The target was a carbohydrate binding module family 25 domain-containing protein: MIQGWSDTPKGVEVRPAGFNEVNIIYNGLLAKSGADQVYLHCGFGDPKNWQNVNTIKMERTQRGWESTLRMQNGMMSFCFKDSANNWDNNNGYNWTVRA

The starting antibody Fv, numbered sequentially along each chain: VH: EVQLVQSGAEVKKPGSSVKVSCKASGYTFTNYGHSWVRQAPGQGLEWMGEIVHFIGDTYYAQKFQGRVTITADESTSTAYMELSSLRSEDTAVYYCARDSLVKGGFPYWGQGTLVTVSS VL: NFMLTQPHSVSESPGKTVTISCTRSSGSISSSTVQWYQQRPGSAPTTVIYRNSNRPSGVPDRFSGSIDSSSNSASLTISGLKTEDEADYYCQSYDDSVLEYVFGGGTKLTVL

The predicted pose of the binder on its target:
């Protein structure tokens, strides 16, 4: 069972979204800087050696920028980018979710 | 005080390779991406590629795909750019630059490294 | 892939105002942010505008940046020109479709 969490100061929220899925909601620095498109950049496995890397176009909703995605085994690491190649990487730490 | 210090000028023959270094100081090296940008004499700026340490990935401009390799050594806070199969039109000043993350663009640049390719 | 087109050169007298254009060839100029760099002879570029219109600390407020969606362009405006403003100026954006940074061809500003 995936546990949700919030990093409210950084504008990141993770919610369980049914069977082996998570919903990620973003209202952080890129959104506050007026990005017209935010992407979730994620990978699986070792946080220092990401596997199955993907860049997912997030949807703008009433709650912020959102994506729902299927978890793979173990750890997912993620950060955010915009269409101008600006990054929000949690001061270099990224964020993680365990499946 | 952010600094990017590059290796010295090089003279190369066509068909050879060059590897330019860029030593960073004054910040946590792995928290930022690093790009390479070149400028031929009297010409404009041309982006070659970047290494993005915090996601462990490297990106190349299509023009240089297959000829450029960008690497880094975390323990020495040093980025490298290697350009192979050199031609006379590769004569240029090669800059390393650090990104700004959220702000956009490249706020910090190395001093540049002249690479001359001549027979 | 898009290109950024700048005039090759511009000139103007001290105290006057100059505007340097940066026109995007395809797709919207607003789909990315535009940065502007100043490069003096023999030196690395330095940022004068980031995110379309913001000035880094230490850049005089006579430098300003703007976006014009109708002409699909960005502009750098320098008012109160000084002889020290004589330099090459580059705009820069990002092409998200091929994951590449794009520089304009550069504009040589002469202050006469």
């Amino acid at each position: 069972m995936i546990q949700g969490w919030s990093d409210t100061p950084k504008g990141v929220e993770v919610r369980p979204a049914g069977f082996n899925e998570v919903n990620i909601i973003y209202n952080g620095l890129l959104a506050k800087s007026g990005a017209d498109q935010v992407y979730l950049h994620c990978g699986f496995g070792d946080p220092k050696n990401w596997q199955n890397v993907n860049t997912i176009k997030m949807e703008r909703t009433q709650r912020g920028w959102e994506s729902t995605l299927r978890m793979q085994n173990g750890m997912m690491s993620f950060c955010f980018k915009d269409s101008a190649n600006n990054w929000d990487n949690n001061n270099g730490y990224n964020w993680t979710v365990r499946a | 005080e952010v600094q990017l210090v590059q290796s010295g000028a090089e003279v190369k023959k066509p068909g050879s390779s060059v590897k330019v270094s860029c030593k960073a100081s004054g910040y946590t090296f792995t928290n930022y991406g690093h790009s390479w940008v070149r400028q031929a004499p009297g010409q404009g700026l041309e982006w070659m590629g970047e290494i993005v340490h915090f996601i462990g990935d490297t990106y190349y401009a299509q023009k240089f795909q297959g000829r450029v390799t960008i690497t880094a050594d975390e323990s020495t806070s040093t980025a490298y750019m290697e350009l192979s199969s050199l031609r006379s039109e590769d004569t240029a000043v090669y800059y390393c630059a650090r990104d700004s993350l959220v702000k956009g663009g490249f706020p910090y640049w190395g001093q540049g490294t002249l690479v001359t390719v001549s027979s | 892939n898009f290109m950024l087109t700048q005039p090759h050169s511009v000139s103007e007298s001290p105290g006057k105002t100059v505007t340097i254009s940066c026109t995007r060839s395809s797709g919207s100029i607003s789909s990315s942010t535009v940065q502007w760099y100043q490069q003096r002879p023999g030196s690395a570029p330095t940022t004068v505008i980031y995110r379309n219109s913001n000035r880094p600390s230490g850049v005089p407020d006579r430098f300003s940046g703007s976006i014009d969606s109708s002409s699909n362009s960005a502009s750098l405006t320098i008012s109160g020109l000084k002889t020290e403003d004589e330099a090459d100026y580059y705009c820069q954006s990002y092409d998200d479709s091929v994951l590449e940074y794009v520089f304009g061809g550069g504009t040589k500003l002469t202050v006469l």

All structures and binding outcomes described here were predicted by computation, and none was measured in an assay.

## VL S31->G

The first mutant, VL S31->G in CDR-L1, ranked about the same as the starting sequence. Serine had made a hydrogen bond to target S83 through its backbone, and glycine kept it. A main-chain bond does not use the side chain, which probably explains the tolerance. The start remained the parent sequence.

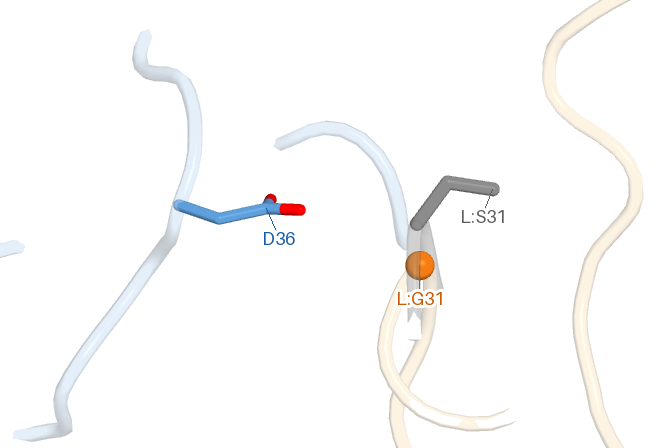
VL S31->G near target D36, with the old side chain in gray, the new residue in orange and the target in blue. Here and below, any dashes link polar atoms that lie close in one sampled model; the text counts only contacts that most of the models share.

## VL Y94->H

In CDR-L3, VL Y94->H gave a poorer predicted binder and was dropped. The tyrosine had rested against target A84 and N85. Histidine is smaller and more polar and may have covered that patch less well, but the mutant could not be placed reliably enough to check.

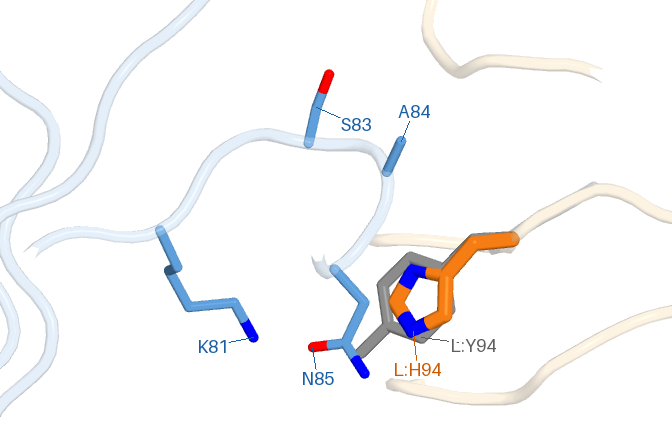
VL Y94->H laid onto the parent's pose, beside target K81, S83, A84 and N85.

## VH E50->Y

Computed binding went down with VH E50->Y in CDR-H2. The glutamate had formed a hydrogen bond with target N85, whereas the mutant's binding geometry was uncertain. A bulky, neutral ring was probably a poor substitute for a carboxylate facing an asparagine amide. E50 stayed.

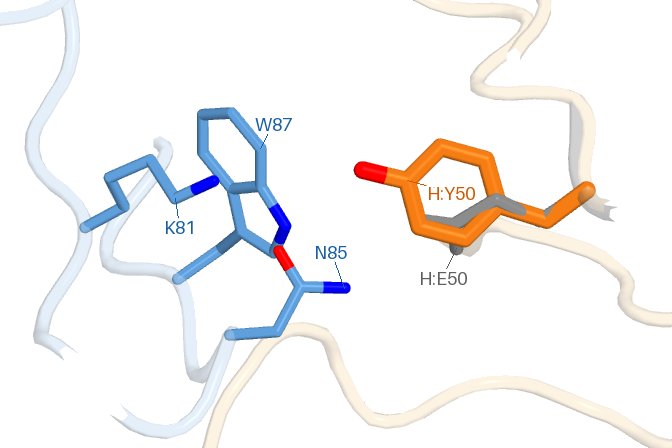
VH E50->Y superimposed on the parent's pose, with target K81, N85 and W87.

## VH L101->G

The CDR-H3 mutation VH L101->G lowered predicted affinity and was not kept. Leucine had shared a backbone-to-backbone hydrogen bond with target W87, and no dependable complex emerged for the mutant. Glycine can make the same bond in principle, so that contact alone did not explain the loss. Its extra flexibility may have loosened the loop.

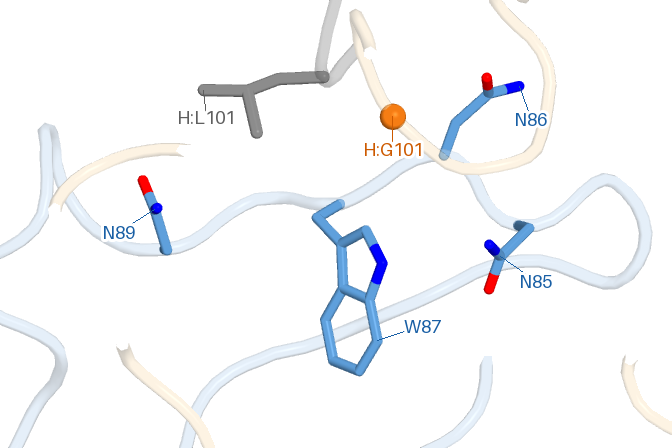
VH L101->G laid onto the parent's pose, with target N85, N86, W87 and N89.

## VH N31->R

With VH N31->R in CDR-H1, predicted affinity was far higher. Asparagine had touched target G92 and made hydrogen bonds from its own backbone to target N89 and to the backbone of target N91. Arginine preserved these, lay against target N91 and Y93, and added a hydrogen bond to Y93. Its longer reach probably helped in this background, and the mutant became the parent sequence.

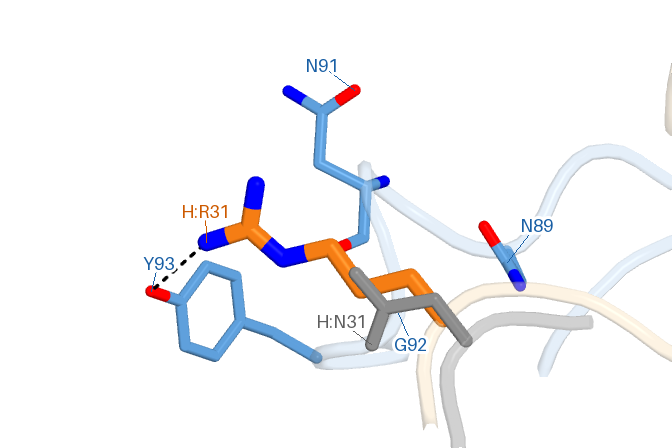
VH N31->R with target N89, N91, G92 and Y93.

## VL Y101->N

VL Y101->N, in CDR-L3, ranked far worse than the new parent sequence and was discarded. Tyrosine had both pressed against target N85 and hydrogen-bonded to it, while the shorter asparagine only grazed it. Elsewhere, VH R31 lost its contacts with target Y93 and VH V102 lost one with target L30, although VL Y94 gained a hydrogen bond to target K81. Polarity without the ring's size and reach appeared insufficient.

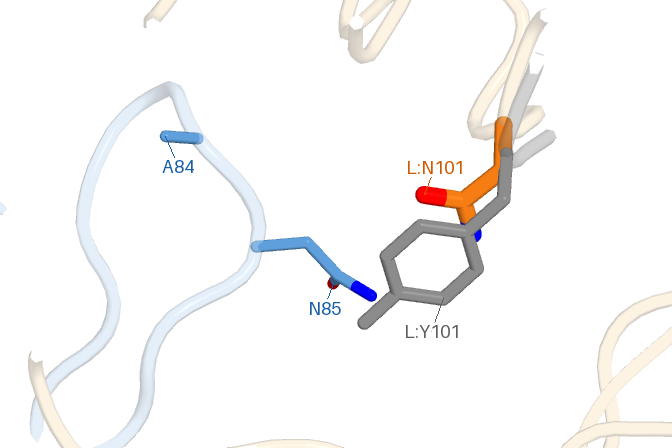
VL Y101->N beside target A84 and N85.

## VH D99->N

Computed binding went up with VH D99->N in CDR-H3. Aspartate had made no lasting contact with the target. Asparagine brushed target N85, and VL Y94 gained a hydrogen bond to that same residue. Removing a charge while keeping nearly the same shape may have helped the polar groups around N85 to align. The mutation was carried forward.

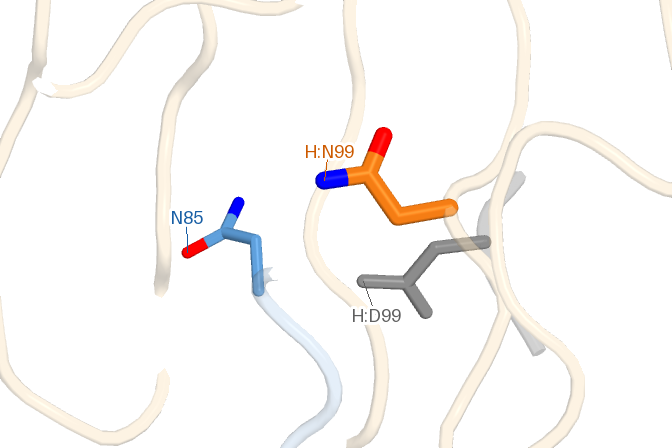
VH D99->N beside target N85.

## VH D57->E

The mutant carrying VH D57->E in CDR-H2 was a better predicted binder and became the parent sequence. Aspartate had had no consistent partner on the target, and glutamate made only marginal contact with target V53. The extra methylene gave the same charge more reach, but so faint a contact did not clearly account for the gain.

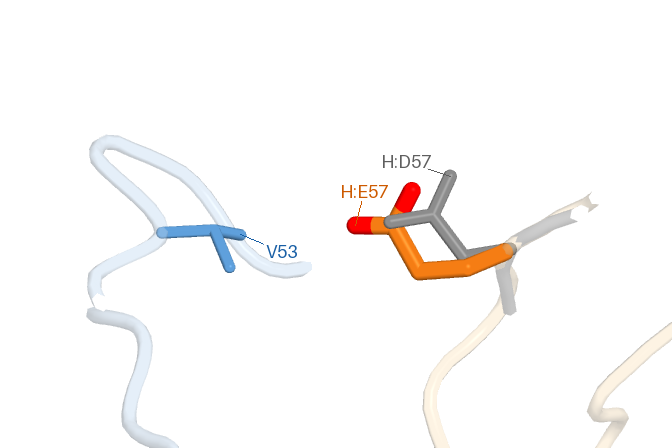
VH D57->E near target V53.

## VL Y94->P

Predicted affinity was much lower with VL Y94->P. In the parent sequence, this CDR-L3 tyrosine lay against target A84 and N85 and now also hydrogen-bonded to N85. The mutant's placement was unreliable, but proline has neither an aromatic ring nor a hydroxyl, and it may also have distorted the loop. Together with the histidine result, this suggested a need for the full tyrosine side chain, which was retained.

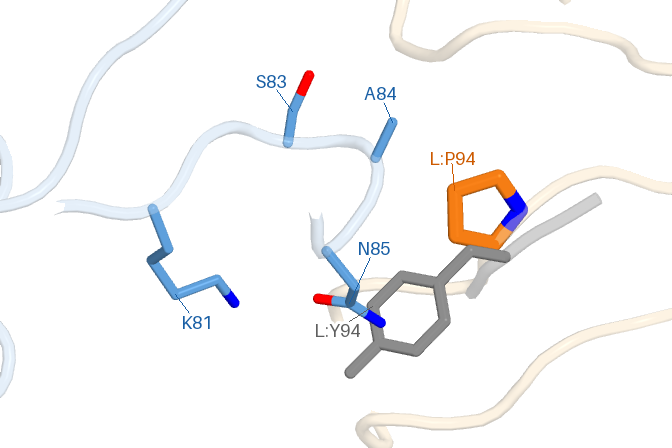
VL Y94->P with target K81, S83, A84 and N85.

## VH G33->P

VH G33->P, in CDR-H1, ranked better and joined the parent sequence. Glycine had not engaged the target steadily, whereas proline lightly touched target W87. Proline restricts the backbone, so it may have steadied a useful loop shape while adding a little nonpolar surface. Unlike at VL 94, it displaced no contacting side chain.

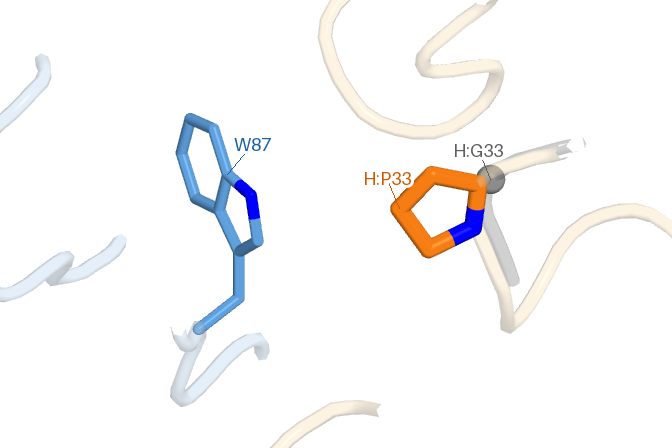
VH G33->P beside target W87.

## VH R31->N

Reverting the earlier CDR-H1 mutation with VH R31->N left computed binding about unchanged. Both residues made the hydrogen bonds to target N89 and N91, and only the packing against N91 was lost. In this parent sequence, arginine no longer contacted target G92 or Y93, which may explain why its earlier advantage had faded. A mutation's value can depend on the sequence around it. R31 was kept.

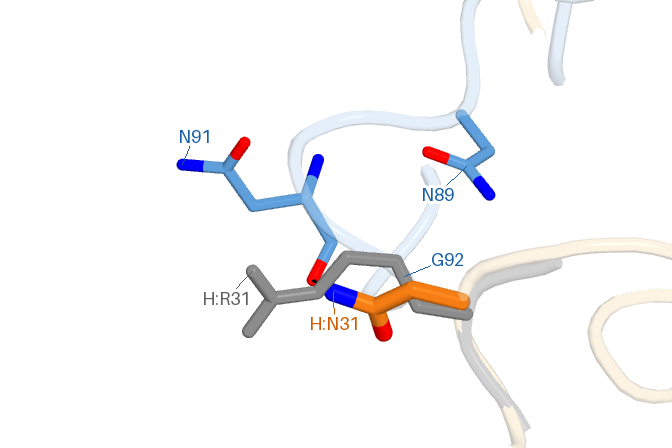
VH R31->N with target N89, N91 and G92.

## VH V102->S

VH V102->S in CDR-H3 was neither a better nor a poorer predicted binder. Serine sat against target L29 as valine had, and neighboring VH L101 gained a packing contact with target W87. The position seemed to accept a small side chain whether polar or nonpolar. The parent sequence kept valine.

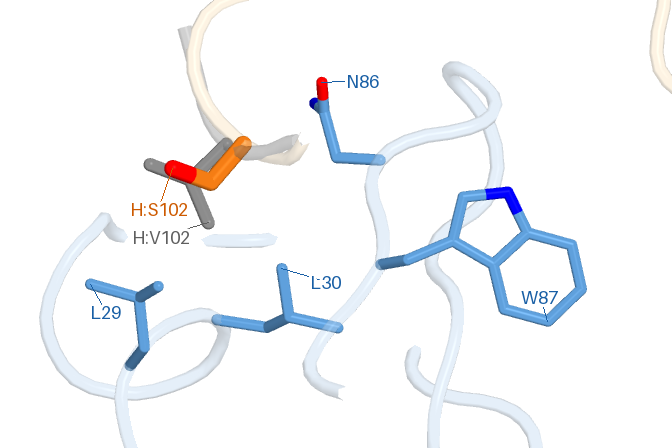
VH V102->S with target L29, L30, N86 and W87.

## VL S31->T

Predicted affinity held about level with VL S31->T, which was not adopted. Threonine made the same backbone hydrogen bond to target S83 as serine and glycine had. That agreement suggested that this CDR-L1 position contributed mainly through its main chain.

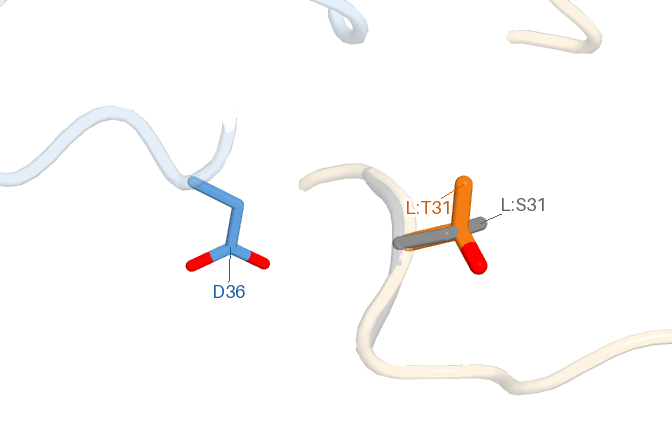
VL S31->T near target D36.

## VH Y59->L

The CDR-H2 mutant VH Y59->L ranked roughly alongside the parent sequence. Tyrosine's glancing contact with target H41 disappeared, while VL D96 regained a hydrogen bond to target Y39 seen in the starting complex. The ring probably contributed little, or the two changes offset each other. Y59 stayed in place.

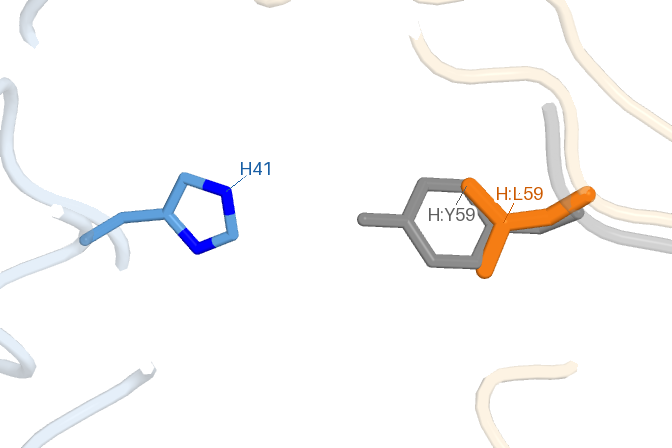
VH Y59->L near target H41.

## VH E50->L

Computed binding fell sharply with VH E50->L in CDR-H2, and the mutation was rejected. Glutamate had still been hydrogen-bonded to target N85, and the mutant yielded no trustworthy binding arrangement. Leucine's side chain cannot form such a bond. Since tyrosine had also ranked worse here, the carboxylate was probably what mattered.

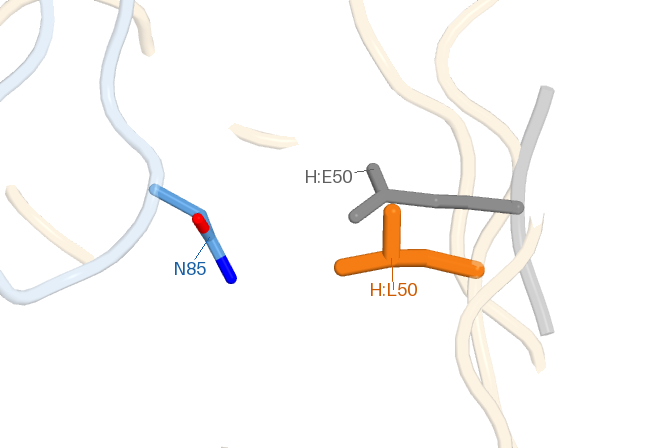
VH E50->L beside target N85.

## The resulting sequence and what the predictions favored

The best design carried VH N31->R, G33->P, D57->E and D99->N, with VL unchanged. It was a far better predicted binder than the start, and its interface was modelled with confidence.

Its sequence: VH: EVQLVQSGAEVKKPGSSVKVSCKASGYTFTRYPHSWVRQAPGQGLEWMGEIVHFIGETYYAQKFQGRVTITADESTSTAYMELSSLRSEDTAVYYCARNSLVKGGFPYWGQGTLVTVSS VL: NFMLTQPHSVSESPGKTVTISCTRSSGSISSSTVQWYQQRPGSAPTTVIYRNSNRPSGVPDRFSGSIDSSSNSASLTISGLKTEDEADYYCQSYDDSVLEYVFGGGTKLTVL

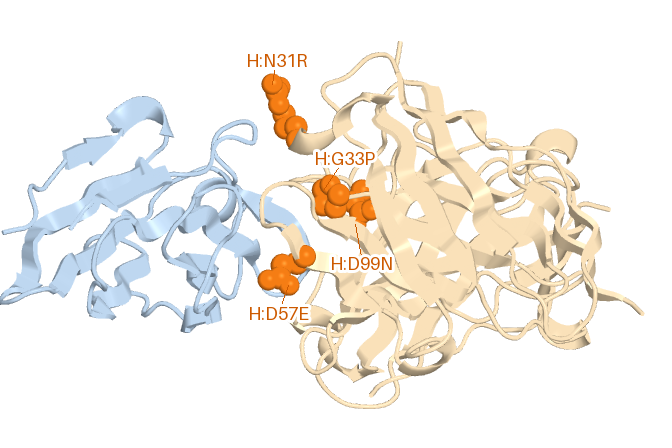
The whole final complex, with the target in pale blue, the binder in pale orange and the side chains that differ from the start as orange spheres.

Above all, the predictions favored a binder that surrounded target N85 with hydrogen-bonding partners and aromatic surface: glutamate at VH 50 and tyrosines at VL 94 and VL 101. Every replacement tried at these positions lowered predicted affinity. Nearby, neutral asparagine was preferred to aspartate at VH 99.

Around target W87, the modelled interface was largely nonpolar. VH V52, F54 and I55 all lay against it, although none was varied. Leucine at VH 101, whose backbone bonded to W87, and proline at VH 33 each outranked glycine, perhaps by limiting loop motion.

Elsewhere, glutamate was favored over aspartate at VH 57, and arginine at VH 31 helped greatly in the starting background but was matched by asparagine later. VL 31, VH 59 and VH 102 tolerated the substitutions tried. The predictions argued against shrinking either contacting CDR-L3 tyrosine, putting an aromatic or aliphatic side chain at VH 50, or placing glycine at VH 101.